# Mutating an antibody Fv against a Rhodobacterales monooxygenase

The site on this antibiotic biosynthesis monooxygenase from Rhodobacterales posed a problem of mixed chemistry. Arginines and glutamates lay among nonpolar residues on a helical face, next to a proline-containing loop and strand edges. An antibody had to cover the hydrocarbon while offering partners to the charged and polar groups it buried. Every structure and every effect on binding described here was computed, not measured.

Target sequence: MYARITRYQIKSGHIDAAKAQAEAMKADIMALPGIKRFVNAIRDDGSGYIVTLVSSQAEAEASLPRVREIWGKMAEHLDGMPTPEGFDVVAQWENT

Starting Fv: VH: EVQLVESGGGVVQPGRSLRLSCAASEFLGEYDLMHWVRQAPGKGLEWVALIFISGSSTYYADSVKGRFTISRDNSKNTLYLQMNSLRAEDTAVYYCARSSYAFSSSYYGLYVWGQGTTVTVSS VL: EIVMTQSPAFMSATPGDKVNISCKASQDVLWFVNWYQQKPGEAAIFIIQEAKTLLPGISPRFSGSGYGTDFTLTINNIESEDAAYYFCLQDYNYPWTFGGGTKVEIK

The predicted pose of the binder on its target:
């Protein structure tokens, strides 16, 4: 299990539009190779994190052209293009 | 100021093997990609292969798949191209190049190129 | 593989001309087309990213346009130093593929 974690900043006044755009892209995001989970957390100041869990690092790398496309579609709402960081998942716990 | 220097080119017979190297002046960042691009005499550019710096994912042009292997040694900042079962049509200048999916870099295309190394495959 | 078809393969221009080079993709590549300039005996130089974005240090006489399958590199007010081979590249999907190139000569 591999995690792609991305810190982002939404432009002032763009939070509602950015949420709407991200929701519209749900099918495209969930079709990414090896995706298992997508968590998007945001503060009122537009700063936030996305945690994406992917089956393997290879699948996370295979998805990067589409990840680039998805972030590119968000560009008008972003205060700078974010850079994802990769991690090995050492624990994943979930209540049912 | 990233610099790329290719080496290992030469003259070889068809069916033989050759290994190219590309030395990078700086350590490569996460989500950076290294590429090989070739140009046959009097012809256009052909993209050959890429590898991710932090992982082992590789992609190849159909013309070389199964015969060429891209690899790297991060401890030496060095990219390799192992070329097996060489054919006359593999004759070209081989360039290494760098691109990035580090979105903050603002450079997604092949923004740094080496000067090339020449491979000649002939009887 | 995505095929990138450039036209013309060769052109001759006069200093001051406006020159257009076409690049057509075999499938939709959105905005993911780059342009490169290569002078004889040299490695290529990256000039246009994402169809239209001019790289730092590149003359503003160069511009790019297009989306989807049809892309154009434009050289305004062409100068003798612009004589070169020009290539488009799609980086939308693996494997990446270059167009066949356009040789531009200046009279």
């Amino acid at each position: 299990m591999y995690a792609r974690i991305t810190r982002y900043q939404i432009k002032s006044g763009h939070i509602d539009a950015a949420k709407a755009q991200a929701e519209a892209m749900k099918a495209d995001i969930m079709a990414l190779p090896g995706i298992k989970r997508f968590v998007n957390a945001i503060r009122d100041d537009g700063s936030g994190y996305i945690v994406t869990l992917v089956s393997s690092q290879a699948e996370a790398e295979a998805s990067l052209p589409r990840v680039r496309e998805i972030w590119g579609k968000m560009a008008e709402h972003l205060d700078g293009m974010p850079t994802p960081e990769g991690f090995d998942v050492v624990a994943q716990w979930e209540n049912t | 100021e990233v610099q790329l220097v290719e080496s290992g080119g030469g003259v070889v017979q068809p069916g033989r093997s050759l290994r190219l190297s590309c030395a990078a002046s700086e350590f490569l960042g996460e989500y950076d990609l290294m590429h090989w691009v070739r140009q046959a005499p009097g012809k256009g550019l052909e993209w050959v292969a890429l590898i991710f710096i932090s992982g082992s994912s590789t992609y190849y042009a159909d013309s070389v798949k199964g015969r060429f292997t891209i690899s790297r040694d991060n401890s030496k900042n060095t990219l390799y191209l192992q070329m097996n079962s060489l054919r006359a049509e593999d004759t070209a200048v081989y360039y290494c190049a760098r691109s990035s999916y580090a979105f903050s870099s603002s450079y997604y295309g092949l923004y740094v190129w080496g000067q090339g190394t020449t491979v000649t495959v002939s009887s | 593989e995505i095929v990138m078809t450039q036209s013309p393969a060769f052109m001759s221009a006069t200093p001051g001309d406006k020159v257009n080079i076409s690049c057509k993709a075999s499938q939709d590549v959105l905005w993911f087309v780059n342009w490169y300039q290569q002078k004889p005996g040299e490695a290529a130089i990256f000039i246009i990213q994402e169809a239209k974005t001019l790289l730092p240090g590149i003359s503003p006489r160069f511009s790019g346009s297009g989306y989807g399958t049809d892309f154009t590199l434009t050289i305004n007010n062409i100068e003798s130093e612009d004589a070169a081979y020009y290539f488009c590249l799609q980086d939308y999907n693996y494997p990446w593929t270059f167009g066949g190139g356009t040789k531009v000569e200046i009279k």

Residues are numbered sequentially along each chain. Antibody residues are marked heavy or light, and unmarked residues belong to the target.

In the starting model, heavy CDR-H1 reached Y2 and P84 to G86, CDR-H2 met E61 and L64, and CDR-H3 spanned the helix and the loop. The light chain lay along the helix, including R66, R68 and E69. Each variant was built from and compared with the reference, the best design so far.

Variant 1. Heavy F52W with light Y92T made predicted binding much weaker. In the reference, heavy F52 of CDR-H2 rested against E61 and L64, while light Y92 of CDR-L3 lay against R66 and hydrogen-bonded to it through its own backbone. The variant could not be placed reliably. Tryptophan may have been too bulky or threonine too small, but their effects could not be separated.

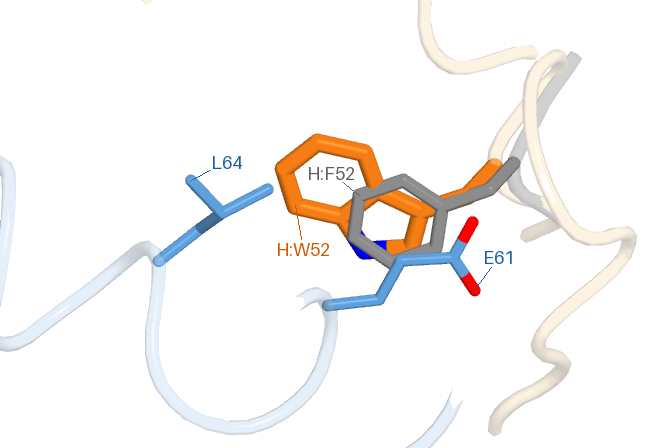
Heavy F52W beside target E61 and L64, with the variant laid onto the earlier pose, the old side chain gray, the new one orange and target residues blue. Here and below, any dashes link polar atoms that lie close in one sampled model; only those that persist from model to model count as bonds in the text.

Variant 2. With light L30M, predicted affinity was far lower. Light L30 in CDR-L1 had leaned on E69, and methionine left the model without a trustworthy binding position. A flexible chain might support the loop less well than branched leucine, but this small contact did not explain so large a loss.

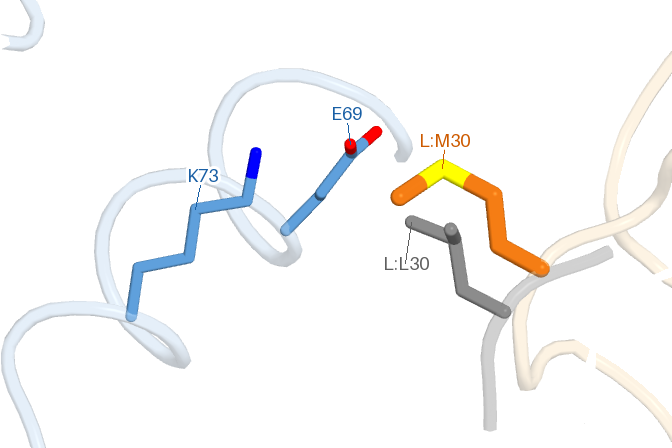
Light L30M with target E69 and K73.

Variant 3. Heavy S57N and heavy F103L together gave stronger predicted binding. In CDR-H2, heavy S57 had hydrogen-bonded to E61; asparagine stayed against E61 but bonded to the backbone of A58 instead. In CDR-H3, leucine kept phenylalanine's contacts with R68, W71, P82 and P84, giving up V67. Light Y94 also lost its hydrogen bond to the E61 backbone. The patch between helix and loop apparently did not need an aromatic ring, although neither mutation could be credited alone. Both entered the reference.

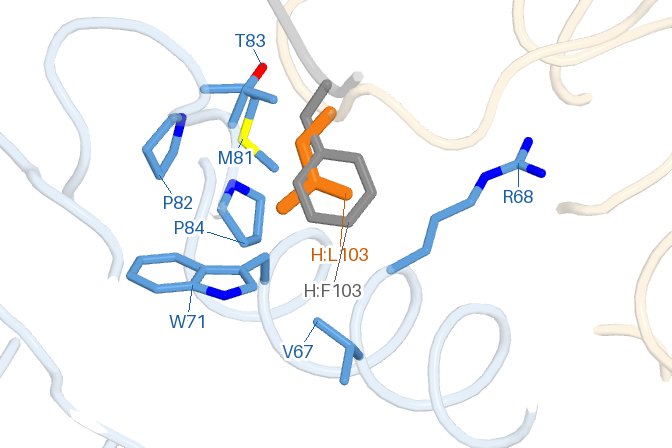
Heavy F103L among target V67, R68, W71, M81, P82, T83 and P84.

Variant 4. Light Y92L lowered predicted affinity. Where tyrosine had lain against R66 and made a backbone hydrogen bond to it, leucine only grazed P65, R66 and E69. Light W31 also lost touch with E69. The broad ring probably helped hold the arginine and CDR-L3 in register. The reference stayed unchanged.

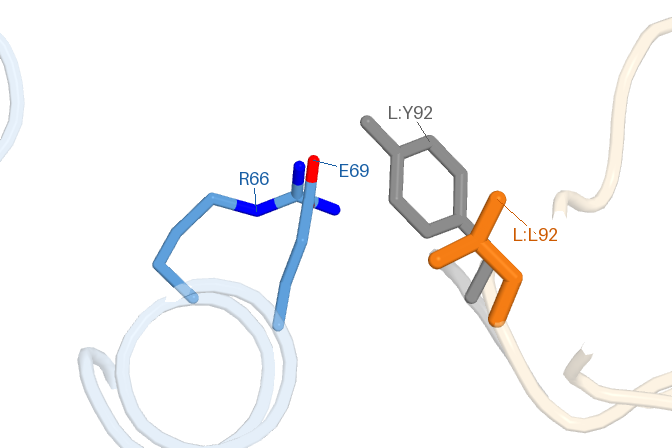
Light Y92L with target R66 and E69.

Variant 5. Predicted binding was far weaker with light E50K and light D91M. These acids, in CDR-L2 and CDR-L3, had both formed salt bridges with R68, and no dependable complex emerged without them. Removing both negative charges while placing a positive one near the arginine was the likely cause.

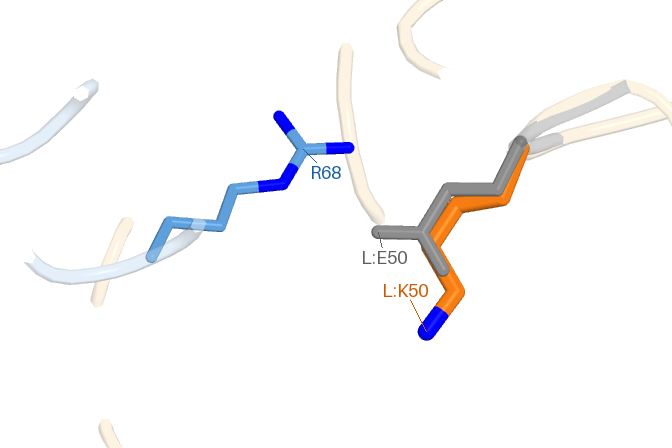
Light E50K near target R68, with the variant laid onto the earlier pose.

Variant 6. Heavy Y101L with light F32Y weakened predicted binding. Heavy Y101 of CDR-H3 had covered L64, P65 and R68, whereas leucine merely brushed L64, P84 and E85. Light F32 of CDR-L1 had sat against R68 and E69; tyrosine bonded to the R68 backbone and touched R68, G72 and M81. The antibody shifted, gaining some contacts but losing the hydrogen bonds from heavy E30 and heavy Y31 to the backbones of G86 and P84. The new contacts apparently did not compensate, and neither mutation was kept.

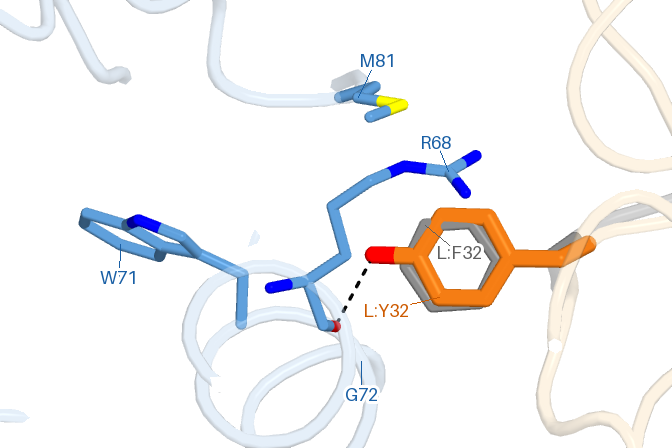
Light F32Y with target R68, W71, G72 and M81, with the old binder laid onto the new pose.

Variant 7. Light D91V on its own gave lower predicted affinity. The salt bridge with R68 disappeared, and valine found no lasting contact. Heavy Y101 also lost R68, while the backbone of heavy A102 gained a hydrogen bond to it and heavy E30 reached E85. This suggested that the arginine was better served by a carboxylate, even with light E50 still present.

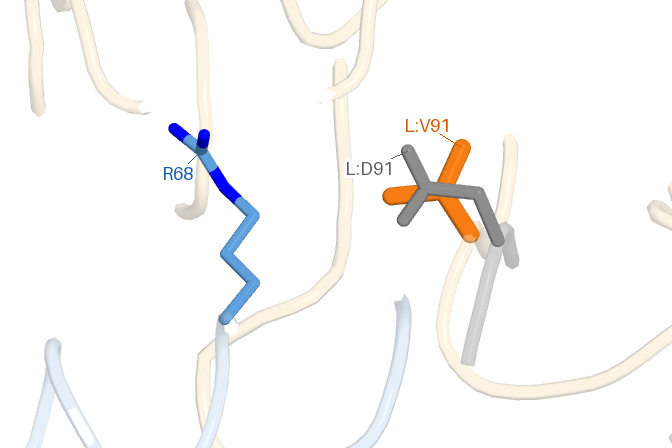
Light D91V with target R68.

Variant 8. Combining heavy S54K and heavy Y101W made predicted binding much weaker. Heavy S54 in CDR-H2 had touched Q57 and hydrogen-bonded to E61, and heavy Y101 had lain across L64, P65 and R68. The new placement was too uncertain to interpret. Lysine could in principle pair with E61, but either larger side chain may have crowded the helix.

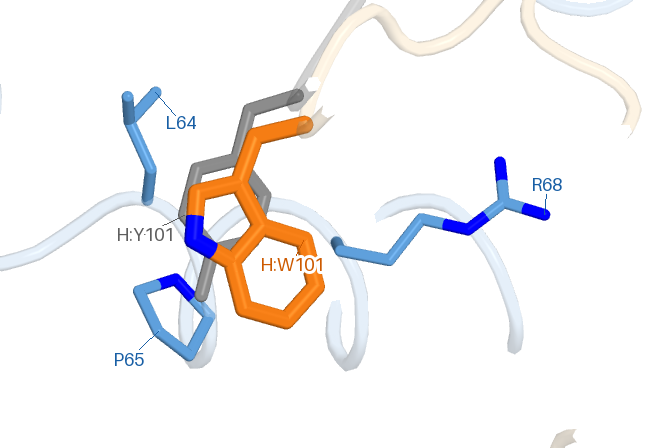
Heavy Y101W with target L64, P65 and R68.

Variant 9. Predicted affinity fell steeply with light F32I. Phenylalanine had rested against R68 and E69, and isoleucine yielded no credible arrangement of the complex. Since both are hydrophobic, the flat shape or reach of the ring probably mattered.

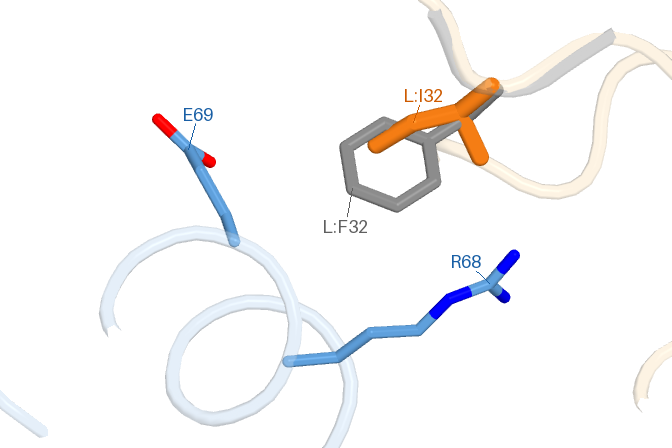
Light F32I near target R68 and E69, with the variant laid onto the earlier pose.

Variant 10. Heavy S54P left predicted binding far weaker. Serine had fitted beside Q57 and bonded to E61, but with proline the model settled on no reliable position. Proline lacks both a hydroxyl and a backbone NH, so it may have removed hydrogen bonding and distorted CDR-H2 as well.

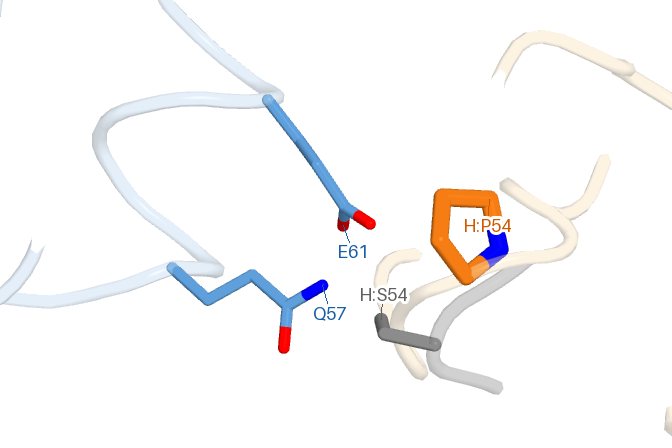
Heavy S54P near target Q57 and E61, with the variant laid onto the earlier pose.

Variant 11. Heavy Y108W plus light N93E produced lower predicted affinity. In CDR-H3, tryptophan touched R68 as tyrosine had. In CDR-L3, light N93 had hydrogen-bonded to R66, but glutamate made no persistent contact despite its complementary charge. The lost bond was a plausible cause, although tryptophan could also have contributed.

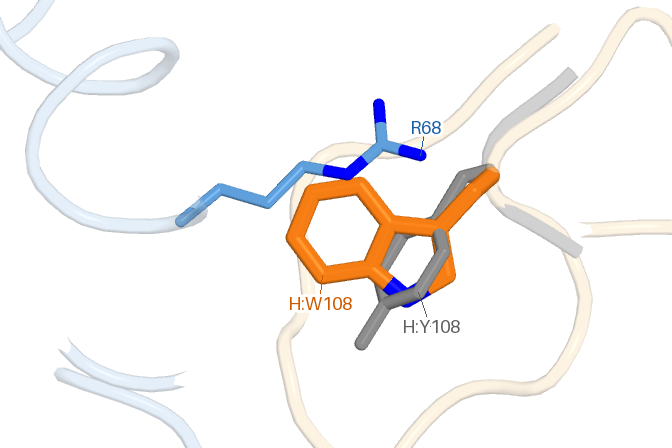
Heavy Y108W with target R68.

Variant 12. Predicted binding was weaker with heavy E30N and light W31Q. Asparagine in CDR-H1 preserved the hydrogen bond to the G86 backbone and nestled against that residue. Glutamine in CDR-L1 replaced none of tryptophan's coverage of E69, G72 and K73. Heavy Y31 also lost its T83 contact and P84 backbone bond, and heavy L103 lost P84. Losing the large ring may have loosened the fit, but neither mutation was tested alone.

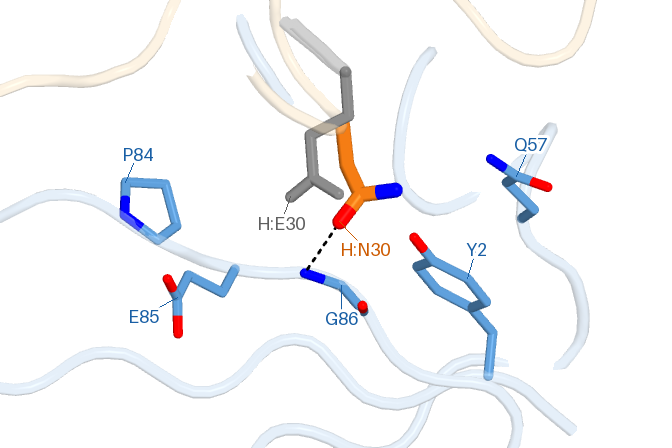
Heavy E30N with target Y2, Q57, P84, E85 and G86.

Variant 13. Light F32T sharply lowered predicted affinity. As with isoleucine, the complex could not be modelled with confidence once the ring against R68 and E69 was gone. Polar and nonpolar branched residues fared alike, which again suggested that shape and size counted here.

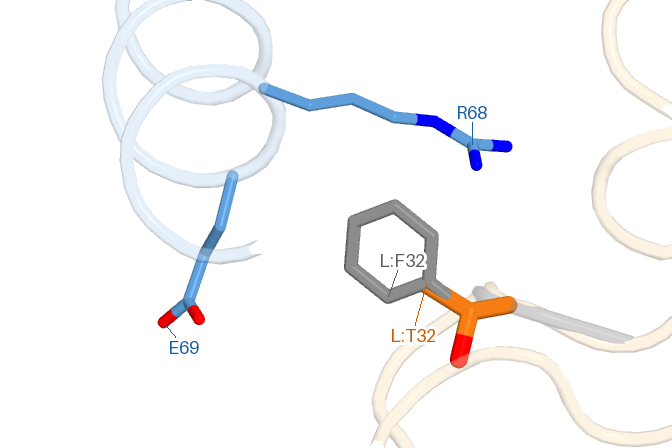
Light F32T near target R68 and E69, with the variant laid onto the earlier pose.

Variant 14. With light Y94F, predicted binding was stronger. Both rings sat against P65 from CDR-L3, so the contacts showed no obvious reason. The tyrosine's bond to the E61 backbone had been absent since variant 3, and removing an unpaired hydroxyl may have made burial easier. This variant became the reference.

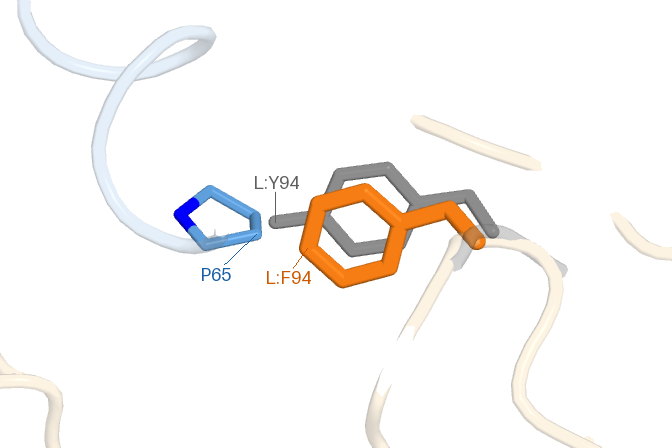
Light Y94F with target P65.

Variant 15. Light N93Y resulted in lower predicted affinity. The hydrogen bond to R66 was lost, and tyrosine made no consistent contact. Hydrogen bonds appeared from heavy N57 to E61, heavy S104 to P82 and light Y92 to E69, but apparently did not compensate. Together with variant 11, this suggested that the short amide suited R66.

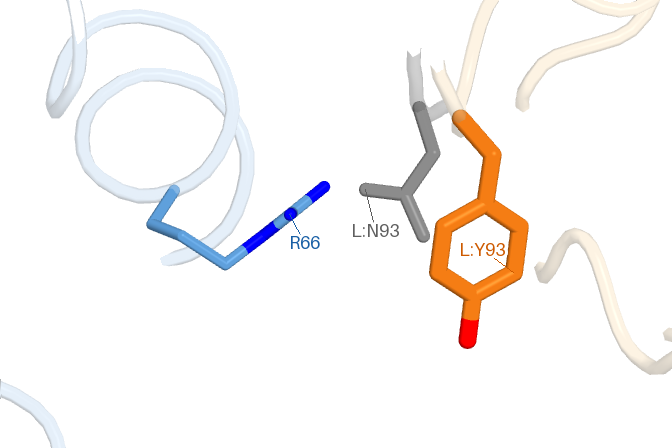
Light N93Y with target R66.

Variant 16. Predicted affinity was higher with heavy A102E and heavy Y108N, both in CDR-H3. Alanine had scarcely reached T83, whereas glutamate settled against it. Asparagine retained tyrosine's contact with R68. Fuller coverage of the loop or less bulk beside the arginine could have helped, and no new salt bridge accounted for the gain. Both mutations were kept.

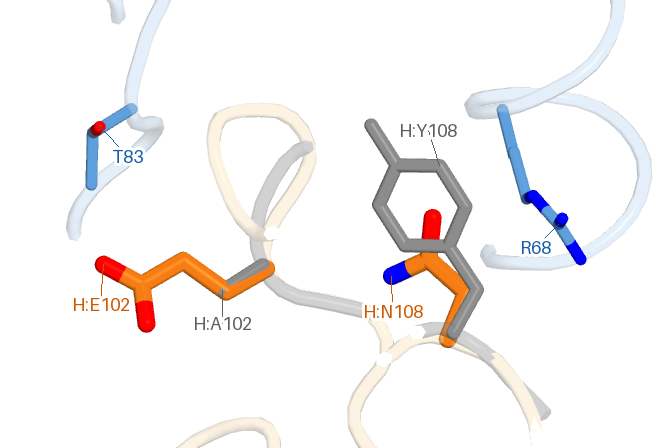
Heavy Y108N and heavy A102E with target R68 and T83.

Variant 16 was the best design overall, carrying heavy S57N, A102E, F103L and Y108N with light Y94F. Its interface was modelled with confidence, and its predicted binding was far stronger than that of the starting Fv.

Final Fv: VH: EVQLVESGGGVVQPGRSLRLSCAASEFLGEYDLMHWVRQAPGKGLEWVALIFISGSNTYYADSVKGRFTISRDNSKNTLYLQMNSLRAEDTAVYYCARSSYELSSSYNGLYVWGQGTTVTVSS VL: EIVMTQSPAFMSATPGDKVNISCKASQDVLWFVNWYQQKPGEAAIFIIQEAKTLLPGISPRFSGSGYGTDFTLTINNIESEDAAYYFCLQDYNFPWTFGGGTKVEIK

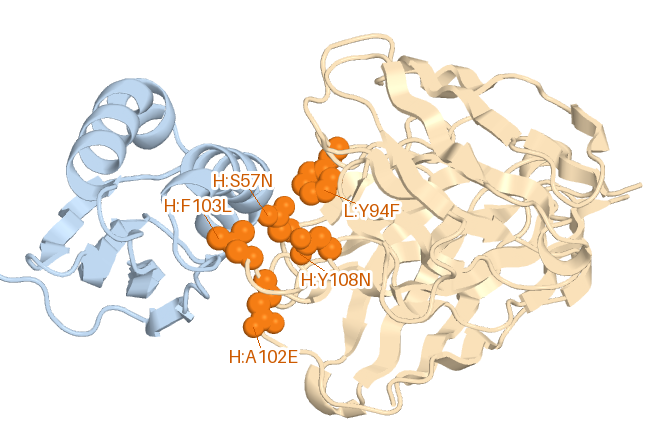
The final complex, with the target pale blue, the antibody pale orange and side chains that differ from the start shown as orange spheres.

For this target, the predictions favored an interface built around R68, with acids at light 50 and 91 and phenylalanine at light 32. R66 was best served by tyrosine at light 92 and asparagine at light 93, and P65 by phenylalanine at light 94. Leucine at light 30 and a small hydrogen-bonding serine at heavy 54 were also preferred. On the evidence of paired mutations only, the predictions supported keeping the rings at heavy 52, heavy 101 and light 31. They likewise favored asparagine at heavy 57 with leucine at heavy 103, and glutamate at heavy 102 with asparagine at heavy 108. Changes to avoid included removing the acids around R68, swapping the rings beside the arginines for branched side chains, lengthening light 93, and placing methionine at light 30 or proline at heavy 54.